# Reading a nanobody interface with a STAS/SEC14 domain protein

The target, a STAS/SEC14 domain-containing protein from Cytophagales: MTHYPKECLKDVKVYFEIEAAADNDWITVHWQGFQKIERSKAGMLKELEVIKATGRTKVLNYNTAIKGPYPVGIDKWIAEEWLPKAASLGLKHAATIVSSNIFASLSAEQTEMAFDGGITYKNFEDEGAAIRWLSSV

The starting binder, a 119-residue nanobody: QVKLQESGGGLVQPGGSLRLSCASSVPIFIFNRMGWYRQAPGKQRELVAGITSLGRTKYADSVKGRFTISRDDAKNTVFLQMNSLTTEDTAVYYCNARSVLFGQVREYWGQGTQVTVSS

Structure prediction before any mutation:
């Protein structure tokens, strides 16, 4: 499986970290600190670069270290630009580990989403559950 | 910007029907749920109907069998078909959408559309 060495993005502090390690078949992403539209887009564009470079079809996001409110308006860009490109590059599954309070606010029917191009997205509270799911697909 | 715009409200006689629409300025498949809430004067806002991105629906007991929520992803629109209306259905109806991408909750609300059921 093609690897990708750990890479970080930062302004003052690291806000995004990505790696495709030898011991699994997904791309691991850690989001940290306050997220602005510019930071979120830069990290997501790096995800596309790593998907293309590795050919991996799975992403595991760790979002438990994000602070503050999420950037307003990024959902339009995700829907219109990022998701179509990710699908064309072969992304099939994305898992996101979220904090317990965010996860508790979701019903079971609201933890999974399916997008055009065959991408399945799931939110998880438990890291083990996320890893088991990504290993099973 | 994500915007939700309701339409289809108005005055209707008891026993009549209305169809509400909620148009989104972005593709609605990015919301893990959308739905309709209503608020009558002097009362708290209550859930009327919800629909998930996978098409699963939920209804308040007071509207089951009379109201139907649906979605048309090609039109970026969610609908509420309201049949057999009674004066108890009089309220402002609000569209709601919720996204959890990037692991944070974002909620969007429309401005509301008035439904009045009266003789």
């Amino acid at each position: 499986m093609t690897h990708y060495p750990k890479e970080c993005l930062k302004d003052v502090k690291v806000y995004f970290e990505i790696e495709a390690a030898a011991d699994n078949d997904w791309i691991t992403v850690h989001w940290q600190g306050f997220q602005k539209i510019e930071r979120s887009k830069a990290g997501m564009l790096k995800e596309l670069e790593v998907i293309k470079a590795t050919g991996r079809t799975k992403v595991l996001n760790y979002n438990t270290a994000i602070k503050g409110p999420y950037p307003v308006g990024i959902d339009k860009w995700i829907a219109e630009e990022w998701l179509p490109k990710a699908a064309s590059l072969g992304l099939k599954h994305a898992a996101t580990i979220v904090s317990s309070n965010i996860f508790a606010s979701l019903s079971a029917e609201q933890t999974e989403m399916a997008f055009d191009g065959g991408i399945t997205y799931k939110n998880f509270e438990d890291e083990g559950a996320a890893i088991r799911w990504l290993s099973s697909v | 910007q994500v915007k939700l715009q309701e339409s289809g409200g108005g005055l209707v006689q008891p026993g009549g029907s209305l169809r509400l629409s909620c148009a989104s300025s972005v593709p609605i498949f990015i919301f893990n749920r959308m739905g309709w809430y209503r608020q009558a004067p002097g009362k708290q806002r209550e859930l009327v109907a919800g629909i998930t991105s996978l098409g699963r629906t939920k209804y308040a007991d007071s509207v089951k069998g009379r109201f139907t929520i649906s979605r048309d992803d090609a039109k970026n629109t969610v609908f509420l078909q309201m049949n057999s209306l009674t004066t108890e259905d009089t309220a402002v109806y609000y569209c709601n959408a919720r996204s959890v991408l990037f692991g944070q909750v974002r909620e969007y609300w429309g401005q509301g559309t008035q439904v009045t059921v009266s003789s």

Residues are numbered sequentially along each chain, not by an antibody scheme. All structures and binding outcomes here are computed rather than measured.

All three of the nanobody's binding loops reach the site. CDR1 lies against the target helix carrying Asp75 and Ala79, and CDR2 meets target Glu109 and Glu112. CDR3 stretches from target Ser105 and Leu106, through a hydrophobic pocket lined by Met44 and Ile78, to the loop around Tyr70.

Each design makes one substitution in the template, the best binder so far, and is compared with it. The starting nanobody is the first template.

## The patch around target Ser105 and Gln110

How does R33Y change binding to the target?

Result: It leaves predicted binding about as it is, and the template stays. Binder Arg33, in CDR1, rests against target Gln110, and tyrosine does the same, while binder Arg98 gains a hydrogen bond to that glutamine. The contact at position 33 appears not to need a positive charge.

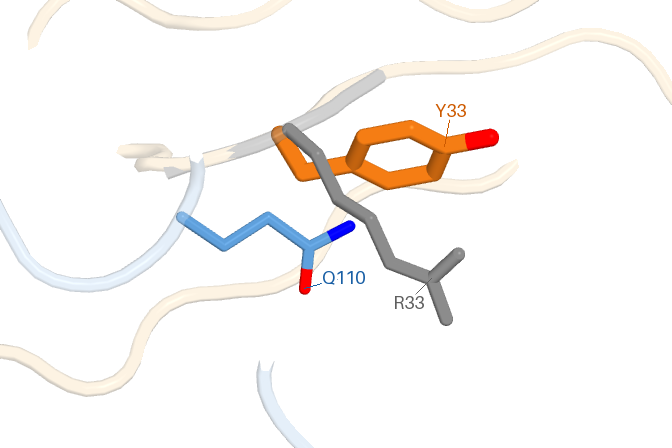
R33Y beside target Gln110, with the old side chain in gray, the new one in orange and the target in blue. Dashes in these pictures mark polar contacts in a single prediction; the description keeps to bonds found in a majority of the models.

Does the R98V variant still hold onto the target as well as before?

Result: Yes, it is predicted to hold about as well, so the template stays. Binder Arg98, in CDR3, lies against target Ser105 and hydrogen-bonds to its side chain and backbone. Valine gives this up and only grazes target Gln110, while binder Ser99 gains a hydrogen bond to target Asp75. The arginine's bonds may be worth little, or the new bond may offset their loss.

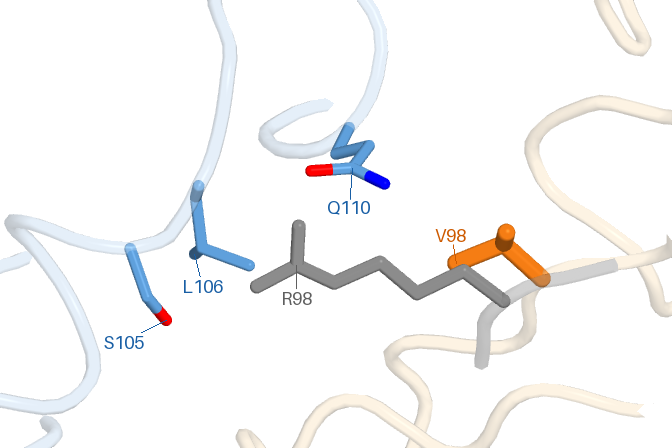
R98V with target Ser105, Leu106 and Gln110.

## CDR3 near target Tyr70 and Asp75

Is it true that Q104E would leave binding to the target unaffected?

Result: Yes, predicted binding is essentially unaffected, and the substitution is not kept. Binder Gln104 contacts target Tyr70 and hydrogen-bonds to the backbone of target Gly68 and Tyr70. Glutamate, whose charged side chain cannot donate a hydrogen bond, loses the Gly68 bond but keeps its hold on Tyr70 and adds contact with target Pro69. Elsewhere, binder Arg98 bonds to target Gln110, and binder Phe29 leaves target Ala79.

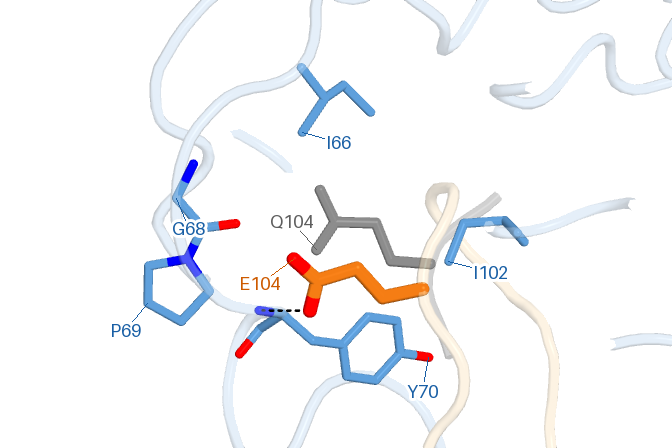
Q104E with target Gly68, Pro69 and Tyr70.

Is F102Y harmful or helpful to the complex with the target?

Result: Neither; it is modelled as roughly neutral, and the template stays. Binder Phe102 sits among target Trp31, Met44, Tyr70, Ile74 and Ile78, with its backbone bonded to target Asn63. Tyrosine keeps most of this, exchanges target Ile74 for Asn61 and adds a backbone bond to target Tyr121. Binder Ser99 also bonds to target Asp75, while CDR1 loses some helix contact. The pocket seems to accept a hydroxyl without rewarding it.

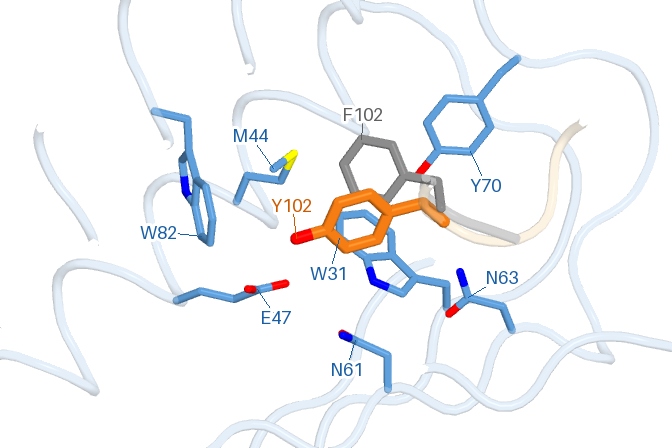
F102Y among target Trp31, Met44, Asn61, Asn63 and Tyr70.

What happens to binding if we go with S99D?

Result: Predicted binding gets much weaker, and the design is set aside. Binder Ser99 only brushes target Asp75. The variant cannot be placed reliably on the target, so its contacts are unknown, but repulsion between neighbouring aspartates is a plausible cause.

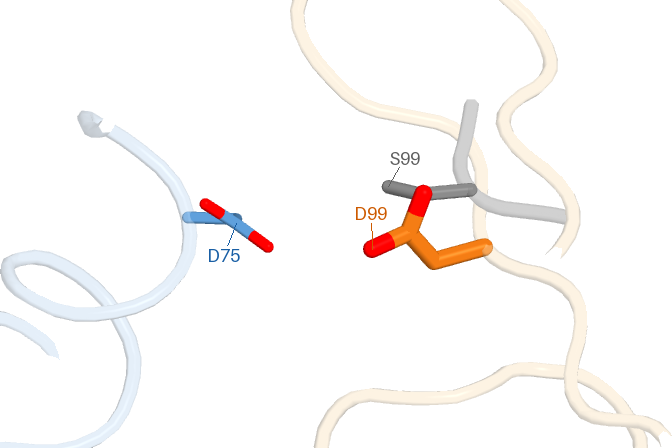
S99D beside target Asp75.

## The CDR1 and CDR2 surfaces

Does the F29L variant gain or lose affinity for the target?

Result: Neither; predicted affinity is about unchanged, and the template stays. Binder Phe29, in CDR1, touches target Ala79 and Phe115. Leucine keeps Phe115 and trades Ala79 for target Asp116, while binder Leu101 picks up target Met113. A hydrophobic side chain without a ring appears sufficient here.

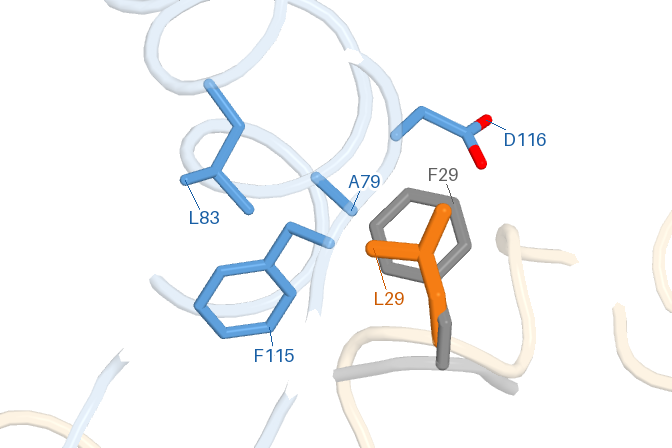
F29L with target Ala79, Leu83, Phe115 and Asp116.

How does I30Y change binding to the target?

Result: It erodes predicted binding and is not kept. Binder Ile30, in CDR1, sits against target Asp75 and Ala79. The tyrosine variant yields no dependable bound structure. Its long, polar-tipped ring may fit poorly against the helix, though no contacts are available to confirm this.

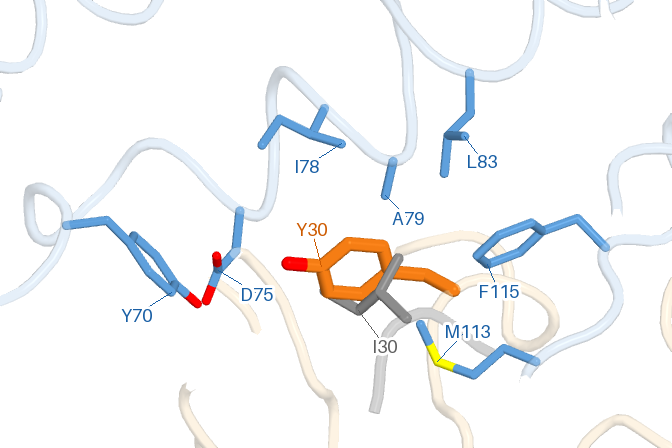
I30Y with target Asp75, Ile78, Ala79 and Phe115.

Does the S53Y variant still hold onto the target as well as before?

Result: Yes, about as well by prediction, so the template stays. Binder Ser53, in CDR2, skims the target strand at Glu112, Met113 and Ala114. Tyrosine lies along these residues and hydrogen-bonds to the backbone of Glu112 and Met113. Binder Arg56 gains a salt bridge to target Glu109, and binder Arg98 a bond to target Gln110. However, CDR1 loses some helix contact and its bond to the Gln110 backbone, so gains and losses may cancel.

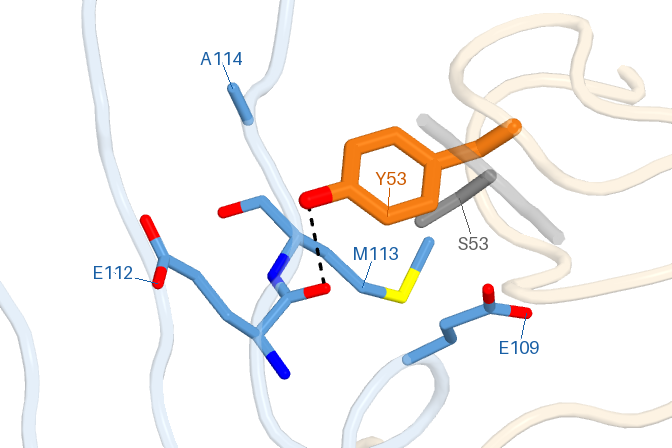
S53Y with target Glu109, Glu112, Met113 and Ala114.

## Along the CDR3 loop

Is it true that L101A would leave binding to the target unaffected?

Result: Yes, computed binding is essentially unaffected, and the template stays. Binder Leu101 leans on target Tyr121, whereas alanine hardly reaches that residue or target Met113. Binder Ser99 gains a hydrogen bond to target Asp75, and binder Arg98 loses one to target Ser105. The leucine's bulk seems dispensable in this template.

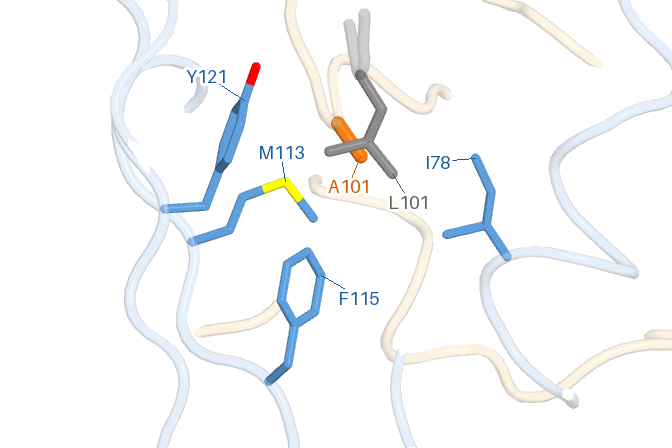
L101A with target Ile78, Met113, Phe115 and Tyr121.

Is R98I harmful or helpful to the complex with the target?

Result: Neither; the prediction is roughly neutral, and the substitution is not kept. Like valine, isoleucine gives up binder Arg98's bonds to target Ser105 and scarcely meets target Gln110. Binder Val100 gains contact with target Gln110 and Met113, binder Arg33 leaves Gln110, and binder Asn32 moves its hydrogen bond to the backbone of target Glu109. Both replacements suggest that the interface can adjust to losing this arginine.

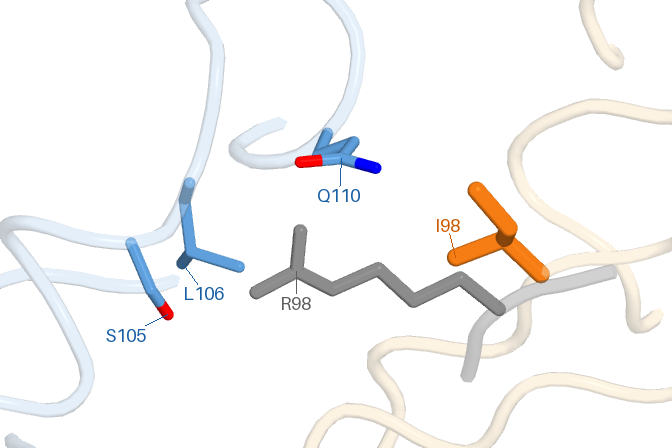
R98I with target Ser105, Leu106 and Gln110.

What happens to binding if we go with G103R?

Result: Binding is predicted to weaken, so the template stays. Binder Gly103 makes only glancing contact with target Asn63, Thr96, Val98, Ile102 and Tyr121. How the arginine variant would sit is uncertain. A long, charged side chain may find no room here, or the loop may need glycine's backbone flexibility.

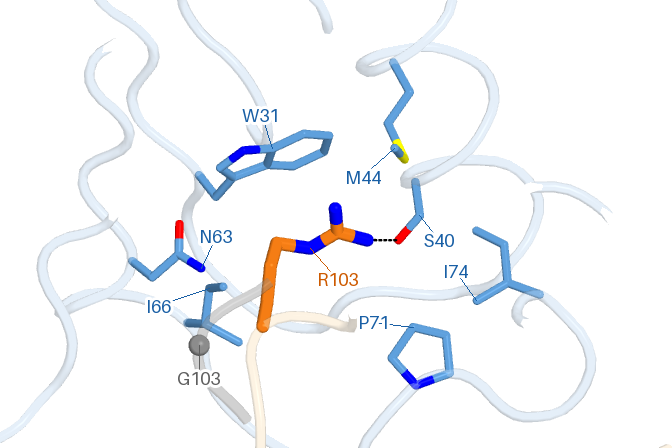
G103R with target Trp31, Met44, Asn63 and Ile66.

## The target's Tyr70 loop and neighbouring helix

Does the Q104F variant gain or lose affinity for the target?

Result: It gains a great deal of predicted affinity and becomes the template. Binder Gln104's hydrogen bonds to the target backbone give way to a ring that lies against target Gln35, Ile66, Pro69, Tyr70 and Pro71. Binder Asn32 also gains contact with target Leu106, and binder Arg106 a hydrogen bond to target Tyr70. The loop's prolines, isoleucine and tyrosine offer a largely nonpolar surface, which phenylalanine probably covers better than glutamine or glutamate can.

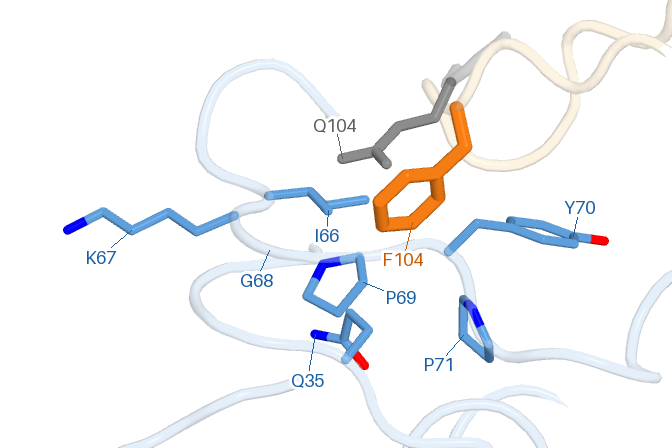
Q104F with target Gln35, Ile66, Pro69, Tyr70 and Pro71.

How does F104G change binding to the target?

Result: It erodes predicted binding, so the template keeps Phe104. Glycine replaces the ring's broad contact with a faint touch on target Tyr70. Binder Ser99 and Val100 gain hydrogen bonds to target Asp75 and Asn123, respectively, and CDR1 contacts shift, but these changes apparently cannot make up for the uncovered loop.

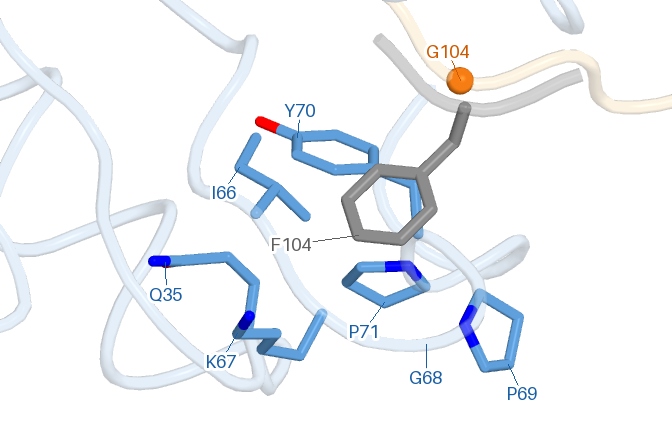
F104G with target Gln35, Ile66, Pro69, Tyr70 and Pro71.

Does the I30L variant still hold onto the target as well as before?

Result: Yes, and it is predicted to hold even better, so Leu30 joins Phe104 in the template. Binder Ile30 touches target Asp75 and Ala79, while leucine keeps only Asp75. The backbone of binder Val100 gains a bond to target Asn123, binder Phe104 reaches target Lys67, and binder Val26 shifts from target Lys76 to Asp75. Binder Pro27 leaves target Glu80, and binder Tyr108 loses its bond to Asp75. These mixed changes do not clearly explain the gain, though leucine's different branching may let the loops settle more favorably.

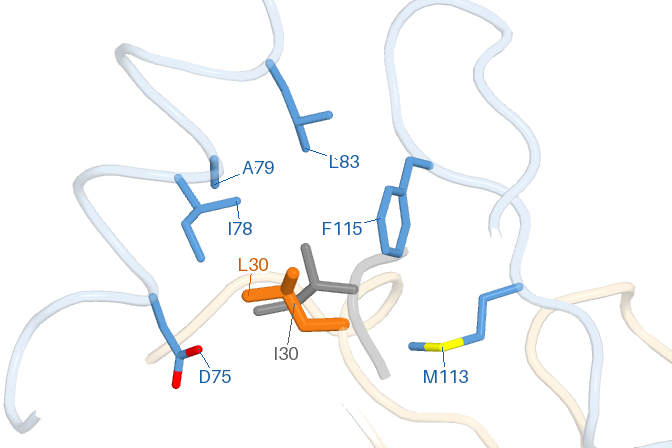
I30L with target Asp75, Ile78, Ala79 and Phe115.

With binder Leu30 in place, is it true that F104G would leave binding unaffected?

Result: No, predicted binding drops sharply, and the template stays. Binder Phe104 covers the target loop from Ile66 to Tyr70, whereas glycine only grazes Tyr70. Binder Arg106 loses its bond to that tyrosine, and binder Phe29 leaves target Ala79. New contacts, including a bond from binder Asn32 to target Asn123, do not appear to compensate. The ring seems to matter with either isoleucine or leucine at binder position 30.

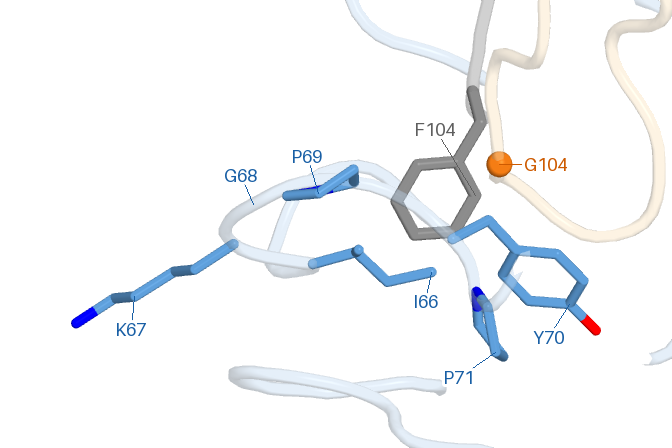
F104G with target Ile66, Lys67, Gly68, Pro69 and Tyr70.

## The whole interface

The best design carries I30L and Q104F and is predicted, with a confidently modelled interface, to bind far better than the starting nanobody.

Its sequence: QVKLQESGGGLVQPGGSLRLSCASSVPIFLFNRMGWYRQAPGKQRELVAGITSLGRTKYADSVKGRFTISRDDAKNTVFLQMNSLTTEDTAVYYCNARSVLFGFVREYWGQGTQVTVSS

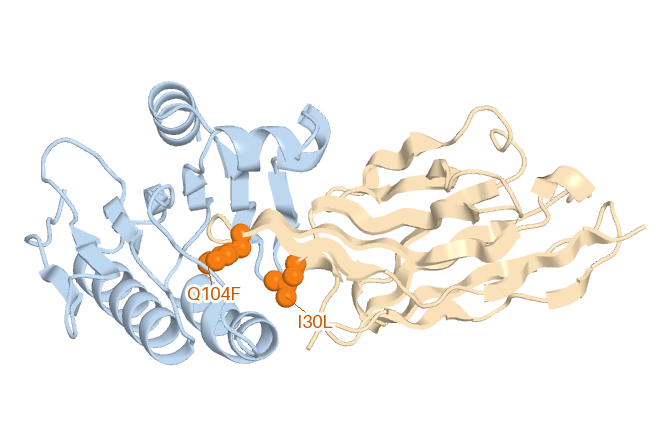
The final complex, with the target in pale blue, the binder in pale orange and the I30L and Q104F side chains as orange spheres.

Above all, the predictions favor a broad hydrophobic side chain at binder position 104, where phenylalanine covers the target's Ile66 to Tyr70 loop. They also favor an aliphatic residue at binder position 30, with leucine ahead of isoleucine. In the modelled complex, binder Phe102 fills the pocket at target Met44 and Ile78, and tyrosine serves about as well in the starting template. Binder Arg106 pairs with target Asp75, although no substitution tests its importance.

Binder positions 29, 33, 53, 98 and 101 tolerate the replacements tried without a predicted gain, even where new hydrogen bonds appear. The predictions argue against aspartate at binder position 99 beside target Asp75, tyrosine at 30, arginine at 103, and removing the ring at 104.